# Designing a nanobody against a PIN domain

The surface this nanobody covers is mostly helical, with acidic side chains lying beside a hydrophobic patch. It belongs to a PIN domain-containing protein from Nostocales.

Target: MPSALLDACVLFPMYLRDTLLSTAEAGLYVPYWSQNILDEAMSNLILKGKVSVEQAQNLQQTLKAAFPEAMVTVLAELEAVMTNNPKDRHVLAAAVMAKASIIVTHNLTDFDANALTPWEIKAF

Starting nanobody: QVQLVESGGGLVQAGGSLRLSCAASGSTFGRFLFGWYRQAPGKQRELVAAINYRGEMKYADSVKGRFTLSRDNAKNTVYLQMNSLKPEDTAVYYCNVFRGEDYWGQGTQVTVSS

Modelled complex:
């Protein structure tokens, strides 16, 4: 069963989020995220006016309850040695901590092949 | 756990300026959304301005061009510079941080006299 680290940008749109999570509930892959990823997704929903702060908190709690094993703790030392785009190093580091082979993201240019190859991770 | 301390409110004449501060303490600084909200008597709380850790900002249309949000990462503090104040800006201003959950300050009163 493949393991995938979900970037904030694929958790932001409701339709895509629901599709990815329904697929995970069906047992087709194992999803992972970090608290920083959830914070980024919820913050973007709030900033773009898609949800209230209260709605964002409720959504985050629902995600954590539905997928309690998805949460990954990221070591600052690991993040510091990532070589992809600095703003997204926390995402790559989370994938490494989770031992995930896949990062699901719309921001493929932020995950260049040279940065991913040492960890045997692909971005889609 | 994040603790928020607002300061800088007060009474000012229309056309005047105030600078609000929100200092955050507790957990790791960096990857959260700071927001300033305000609530006038009998009205719903509304977003005034917000900034995320990437530096992306949003302002309410009613304050755009008059209010400026800034961030001092070394002090873990967000500032709201309020210029050209109008009586309709009178409200309690709240600092909000979204990180893991939402955290709210106690609020600071801004009163703009005509």
């Amino acid at each position: 069963m493949p393991s995938a680290l979900l970037d904030a940008c694929v958790l932001f749109p409701m339709y895509l989020r629901d599709t990815l999570l329904s697929t995970a509930e069906a047992g087709l892959y194992v999803p992972y995220w970090s608290q920083n990823i959830l914070d980024e997704a919820m913050s973007n929903l709030i900033l773009k006016g898609k949800v209230s702060v209260e709605q964002a908190q409720n959504l985050q709690q629902t995600l954590k309850a539905a997928f309690p094993e998805a949460m990954v703790t990221v070591l600052a030392e690991l993040e510091a040695v990532m070589t992809n785009n600095p703003k997204d190093r926390h995402v790559l580091a989370a994938a490494v901590m989770a031992k995930a082979s896949i990062i699901v993201t719309h921001n493929l240019t932020d995950f260049d092949a040279n940065a991913l190859t040492p960890w045997e991770i692909k971005a889609f | 756990q994040v603790q928020l301390v607002e300061s800088g409110g007060g009474l000012v004449q229309a056309g005047g300026s105030l600078r609000l501060s929100c200092a955050a303490s507790g957990s790791t600084f960096g990857r959260f959304l700071f927001g300033w909200y305000r609530q006038a008597p009998g009205k719903q709380r509304e977003l005034v301005a917000a900034i995320n850790y990437r530096g992306e900002m949003k302002y309410a249309d009613s304050v755009k061009g008059r209010f400026t949000l800034s961030r001092d990462n070394a002090k873990n503090t967000v500032y709201l510079q309020m210029n050209s104040l109008k009586p309709e800006d009178t409200a309690v201003y709240y600092c909000n941080v979204f990180r893991g959950e939402d955290y709210w300050g106690q609020g600071t009163q801004v009163t703009v006299s005509s």

Every structure and binding effect here is a computed estimate, not a measurement. Numbering is sequential along each chain, not an antibody scheme. Changed residues are the nanobody's, and the partners they touch are the target's. Each candidate is compared with the baseline, the best design so far.

## CDR3 and its neighbours along the helices

Nanobody Phe98 sits against target Met42, Ile46, Val53, Ala56 and Gln57, Gly100's backbone hydrogen-bonds to Asp39 and Gln60, and Glu56 grazes Asn44 and Leu47. What should Glu56 to Val, Phe98 to Lys and Gly100 to Gln do together?

Result: Binding is expected to fall sharply, with no reliable placement. A charge in the hydrophobic patch may contribute.

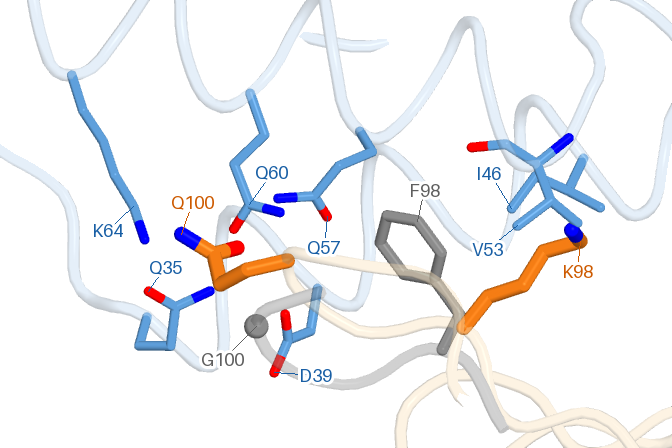
Phe98 to Lys and Gly100 to Gln, overlaid on the earlier pose near target Asp39 and Ile46, with old side chains gray, new ones orange and target residues blue. Throughout, dashed lines are the polar contacts of just the one model drawn; the text counts only contacts that most of the models share.

In CDR1, Leu33 rests on target Ser43, Ile46 and Leu47. Does Leu33 to Pro deserve priority?

Result: No, predicted binding drops steeply and the pose becomes uncertain. Proline may distort the backbone.

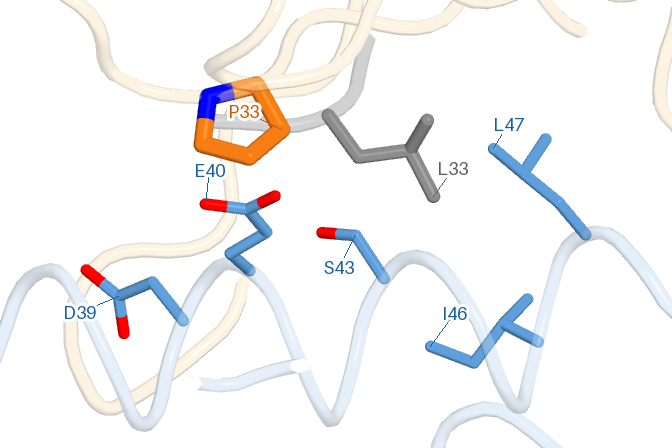
Leu33 to Pro near target Ser43, Ile46 and Leu47.

Gly100 meets target Asp39 and Gln60 through its backbone. Does Gly100 to Phe gain affinity?

Result: No, predicted affinity falls greatly, without a dependable pose. A rigid ring probably fits poorly here.

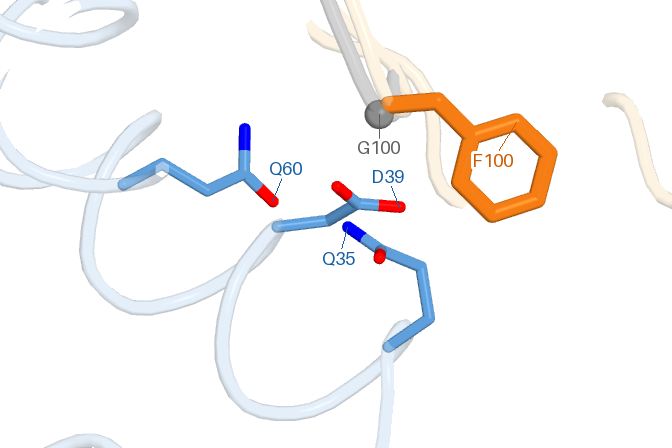
Gly100 to Phe near target Gln35, Asp39 and Gln60.

Leu33 and Phe98 share target Ile46, while Arg99 brushes Asp39. Is combining Leu33 to Phe, Phe98 to Trp and Arg99 to Tyr an upgrade or a downgrade?

Result: A large predicted upgrade, and the new baseline. Phe33 keeps leucine's partners, and Tyr99 stays peripheral. Trp98 keeps phenylalanine's partners and hydrogen-bonds to Asp39, while nanobody Asn52 gains a bond to Asn44. Tryptophan's broad ring and NH donor plausibly suit this acid-edged patch, though no change is isolated.

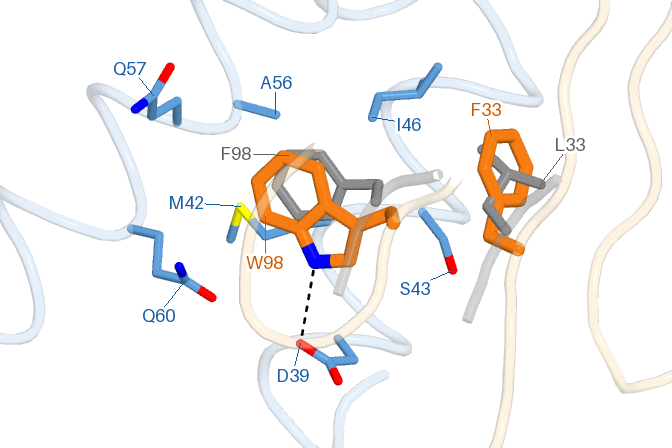
Phe98 to Trp and Leu33 to Phe near target Asp39, Met42 and Ile46.

## The charged edge and the loops beside it

Nanobody Arg31 pairs with target Glu79 and touches His90. Arg54 forms salt bridges with Glu40 and Asp88 and hydrogen-bonds to Lys87. Would Arg31 to Ser with Arg54 to Gly beat the baseline?

Result: Probably not; it is predicted to fall far short, with no trustworthy pose. Losing both positive charges may matter at this acidic edge.

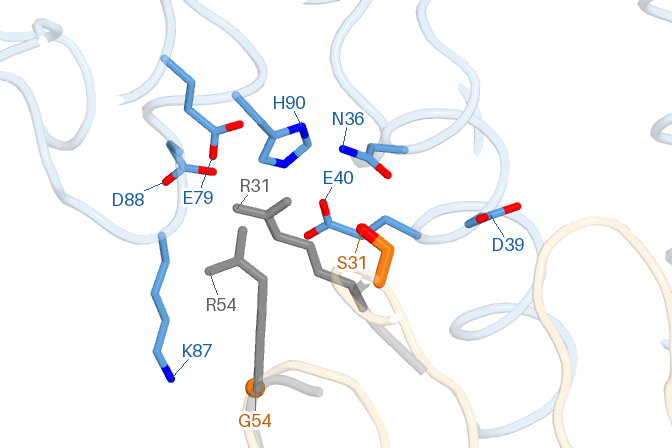
Arg31 to Ser and Arg54 to Gly, overlaid on the earlier pose near target Glu40, Glu79 and Asp88.

Asn96 skims target Val53, and Gly100 holds Asp39 and Gln60. What should Asn96 to His with Gly100 to Phe do?

Result: Binding is expected to weaken greatly, and placement is unreliable. Phe100 does this alone, so histidine's effect is unknown.

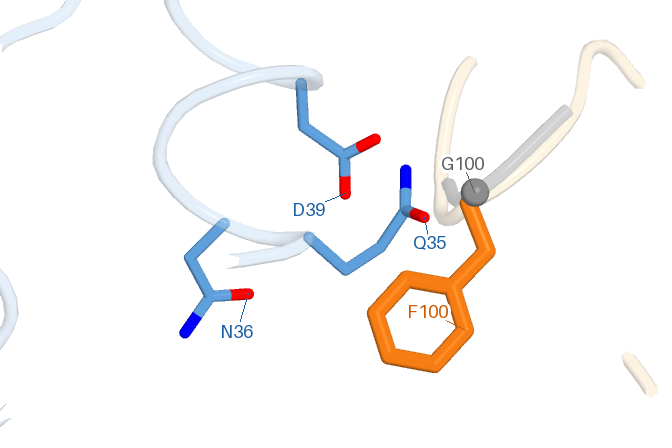
Gly100 to Phe near target Gln35, Asn36 and Asp39.

Phe33 covers target Ser43, Ile46 and Leu47, and Gly100 bonds to Asp39 and Gln60. Is Phe33 to Gln with Gly100 to Lys worth prioritizing?

Result: Not particularly; predicted binding is about level, and the baseline stays. Gln33 trades hydrophobic contact for a hydrogen bond to Ser43's backbone. Lys100 keeps the backbone bonds and reaches Gln35, while nanobody Asn52 and Tyr53 lose contacts. Gains and losses may cancel.

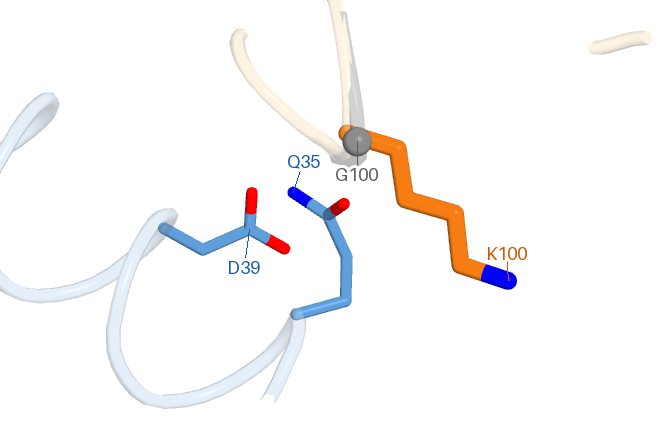
Gly100 to Lys near target Gln35 and Asp39.

Arg54 bridges target Glu40 and Asp88, Trp98 fills the patch around Ile46, and Tyr99 brushes Asp39. Do Arg54 to Tyr, Trp98 to Ser and Tyr99 to Lys together gain affinity?

Result: No, predicted affinity plunges and no convincing pose emerges. Serine may leave the patch uncovered.

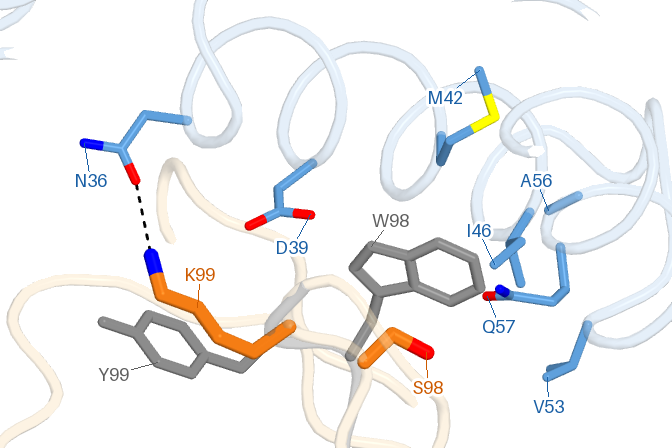
Trp98 to Ser and Tyr99 to Lys near target Asp39, Met42 and Ile46.

Tyr99 and Gly100 adjoin target Asp39, and Asp102 touches Val53. Is combining Tyr99 to Glu, Gly100 to Tyr and Asp102 to Phe an upgrade or a downgrade?

Result: A large predicted downgrade, with uncertain placement. Another ring at 100 is one suspect, and an acid near Asp39 is another.

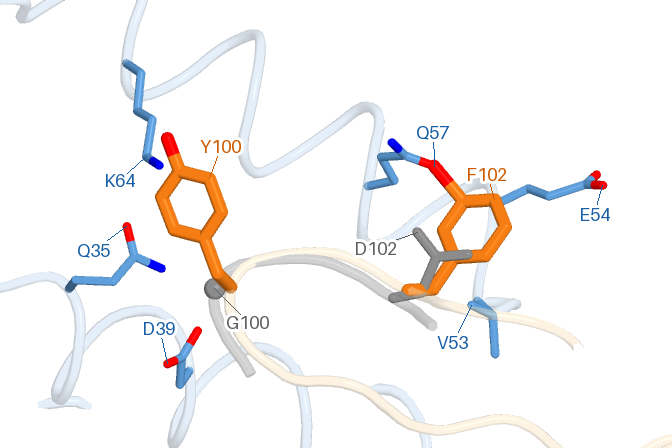
Gly100 to Tyr and Asp102 to Phe near target Asp39, Val53 and Gln57.

## Around the hydrophobic patch

Phe33 lies on target Ser43, Ile46 and Leu47, while Asn96 skims Val53 and Tyr99 skims Asp39. Would Phe33 to Gly, Asn96 to Asp and Tyr99 to Phe together beat the baseline?

Result: Unlikely; the candidate is predicted to trail badly and has no settled pose. Glycine may leave a gap.

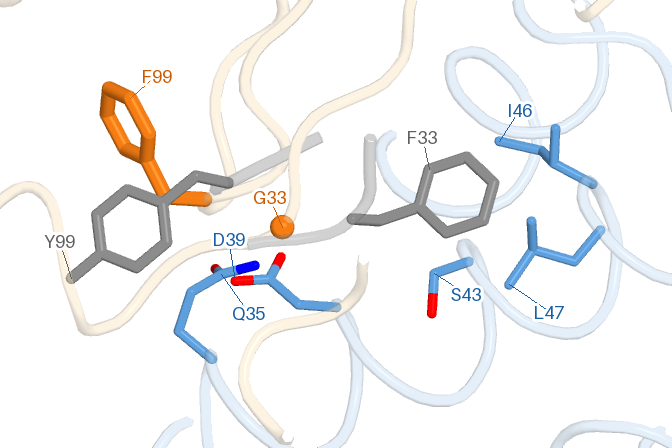
Phe33 to Gly and Tyr99 to Phe near target Asp39, Ile46 and Leu47.

Arg31 meets target Glu79 and His90, Phe33 covers Ile46 and Leu47, and Tyr99 grazes Asp39. What should Arg31 to Thr, Phe33 to Arg and Tyr99 to Arg do together?

Result: Binding is expected to diminish greatly, with no credible placement. A lost salt bridge or a charge against the patch could contribute.

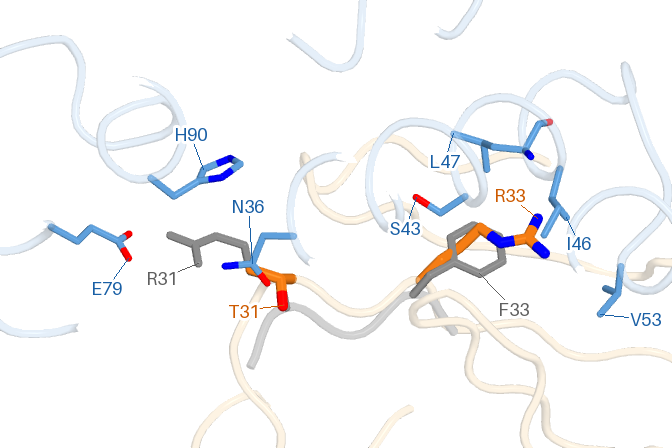
Phe33 to Arg and Arg31 to Thr, overlaid on the earlier pose near target Ile46, Leu47 and Glu79.

Phe33 sits by target Ile46 and Leu47, and Gly100 by Asp39 and Gln60. Should Phe33 to Trp with Gly100 to Arg take priority?

Result: No, predicted binding falls steeply and the pose is doubtful. Crowding is possible, but since Lys100 is tolerated in another pairing, length alone seems insufficient.

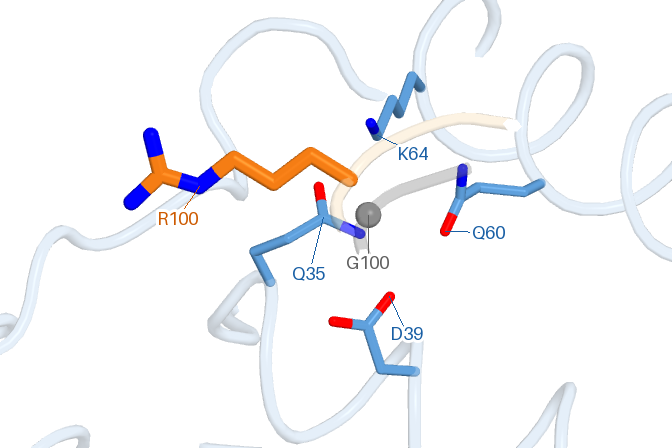
Gly100 to Arg near target Asp39, Gln60 and Lys64.

Ala50 in CDR2 grazes target Leu47, and Gly100 bonds to Asp39 and Gln60. Does Ala50 to Phe with Gly100 to Ser gain affinity?

Result: No, predicted affinity is much lower. Phe50 reaches Ile46 and Leu47 while nanobody Phe33 loses Leu47, suggesting competition between the rings. Ser100 touches Gln35 but loses the backbone bond to Asp39. Either change could be responsible.

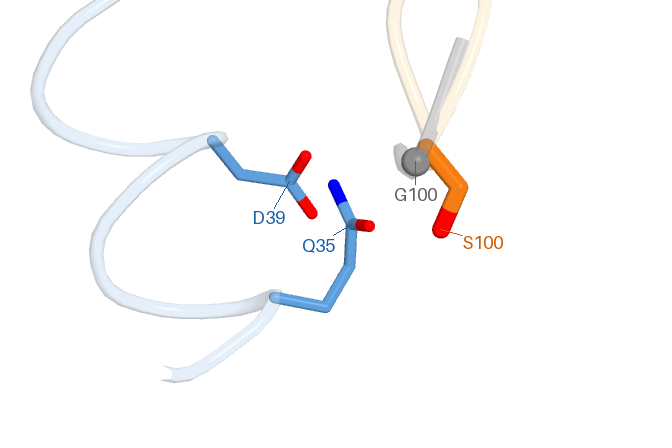
Gly100 to Ser near target Gln35 and Asp39.

## CDR2 and the rim of the interface

Nanobody Arg54 pairs with target Glu40 and Asp88 and bonds to Lys87. Is Arg54 to Asp an upgrade or a downgrade?

Result: A predicted upgrade, and the new baseline. Asp54 makes no steady contact. Nanobody Arg31 leaves Glu79 and His90 to pair with Glu40, Tyr53 loses its Glu40 hydrogen bond, and Asn52 gains one to Ser43. This rearrangement may explain the gain. Arg54 appears dispensable, so the earlier losses involving it may owe more to the accompanying changes.

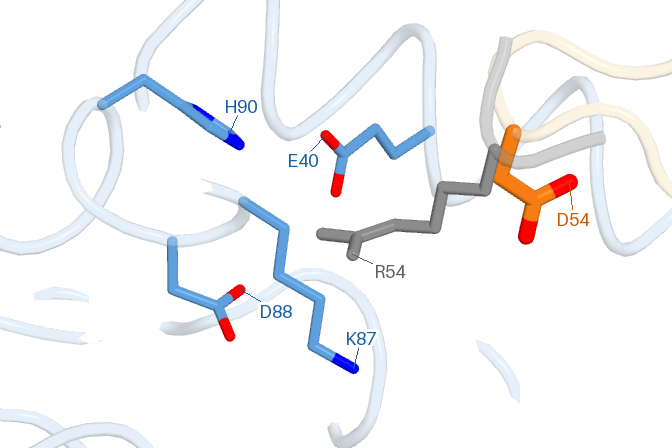
Arg54 to Asp near target Glu40, Lys87 and Asp88.

Nanobody Tyr53 lies against target Glu40 and bonds to Asn44, while Trp98 covers the patch and bonds to Asp39. Would Tyr53 to Asn with Trp98 to Arg beat the baseline?

Result: Probably not; predicted binding is far weaker. Asn53 has no steady partner, and Arg98 touches only Asp39 and Met42. Nanobody Arg31 returns to Glu79, and Asp54 sits near the like-charged Glu40. Lost aromatic coverage is a plausible cause.

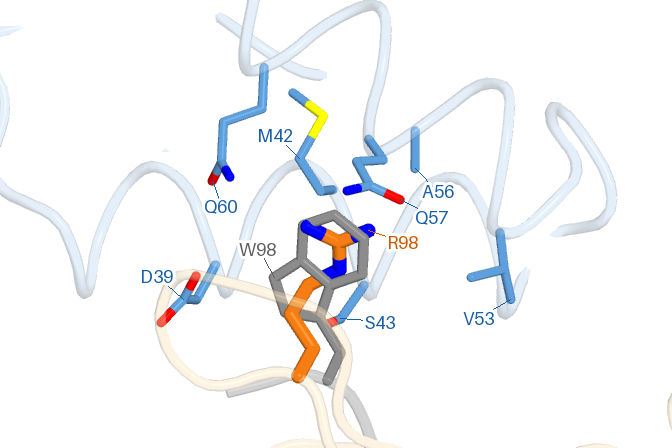
Trp98 to Arg near target Asp39, Met42 and Val53.

Nanobody Phe34 has no steady target contact, and Asp102 touches Val53. What should Phe34 to Asn with Asp102 to Ser do?

Result: Binding is expected to improve, making this the baseline. Asn34 also stays off the target, and Ser102 touches Gln57. Nanobody Asn96 takes up contact with Val53 as Trp98 releases it. Removing a charge beside valine may help, but the contacts offer no clear explanation.

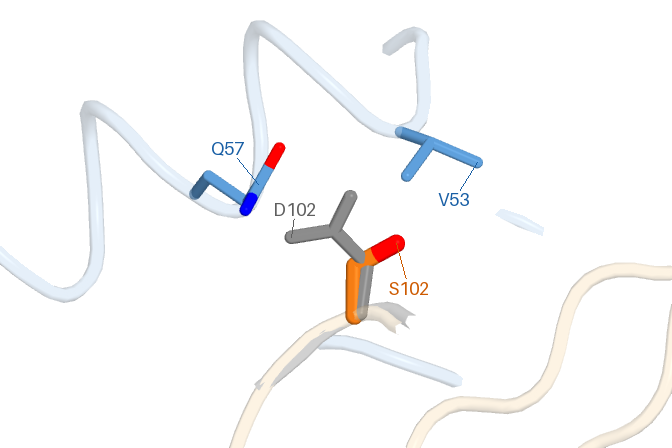
Asp102 to Ser near target Val53 and Gln57.

Nanobody Asn52 hydrogen-bonds to target Ser43 and Asn44 and touches Leu47. Does Asn52 to Ser deserve priority?

Result: No, predicted binding falls. Ser52 keeps only Leu47, probably being too short for those bonds. Nanobody Tyr53 shifts from Asn44 toward Asn36 and Asp39, and Arg31 loses Glu40.

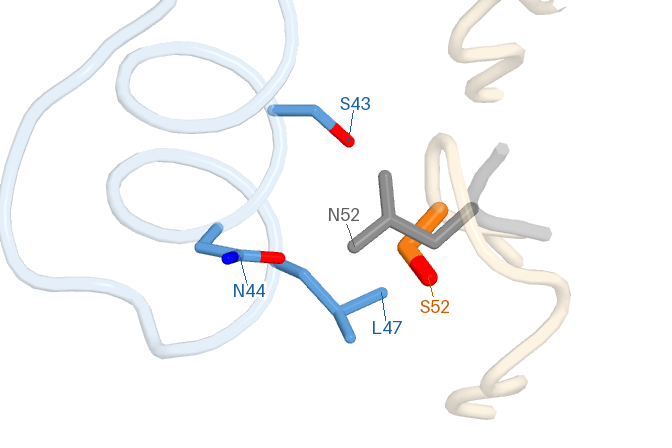
Asn52 to Ser near target Ser43, Asn44 and Leu47.

## What this target wants

The best design carries Leu33 to Phe, Phe34 to Asn, Arg54 to Asp, Phe98 to Trp, Arg99 to Tyr and Asp102 to Ser. It is predicted to bind far better than the start, with a confidently modelled interface.

Final nanobody: QVQLVESGGGLVQAGGSLRLSCAASGSTFGRFFNGWYRQAPGKQRELVAAINYDGEMKYADSVKGRFTLSRDNAKNTVYLQMNSLKPEDTAVYYCNVWYGESYWGQGTQVTVSS

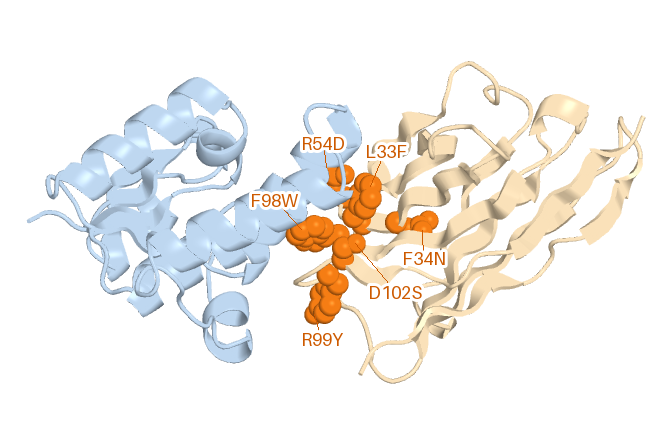
The final complex, with the target pale blue, the nanobody pale orange and side chains differing from the start as orange spheres.

The predictions favor aromatic cover for the hydrophobic patch: nanobody Phe33 on target Ile46 and Leu47, and Trp98 on Met42, Ile46 and Ala56 with a hydrogen bond to Asp39. Framework Tyr37 and Trp104 flank target Val53.

Around this core, they favor Asn52's amide for target Ser43 and Asn44, Tyr53's ring on Glu40 and Asn44, and Arg31's charge for Glu40. Asp is preferred over Arg at 54, and small, neutral Ser suits 102 alongside Asn34. Glycine is the safest choice at 100, where the backbone bonds to target Gln35, Asp39 and Gln60.

They disfavor proline at 33, rings at 100 and shortening Asn52 to Ser. Small or positively charged residues at 33 or 98 also fare poorly, though that evidence comes only from combined changes.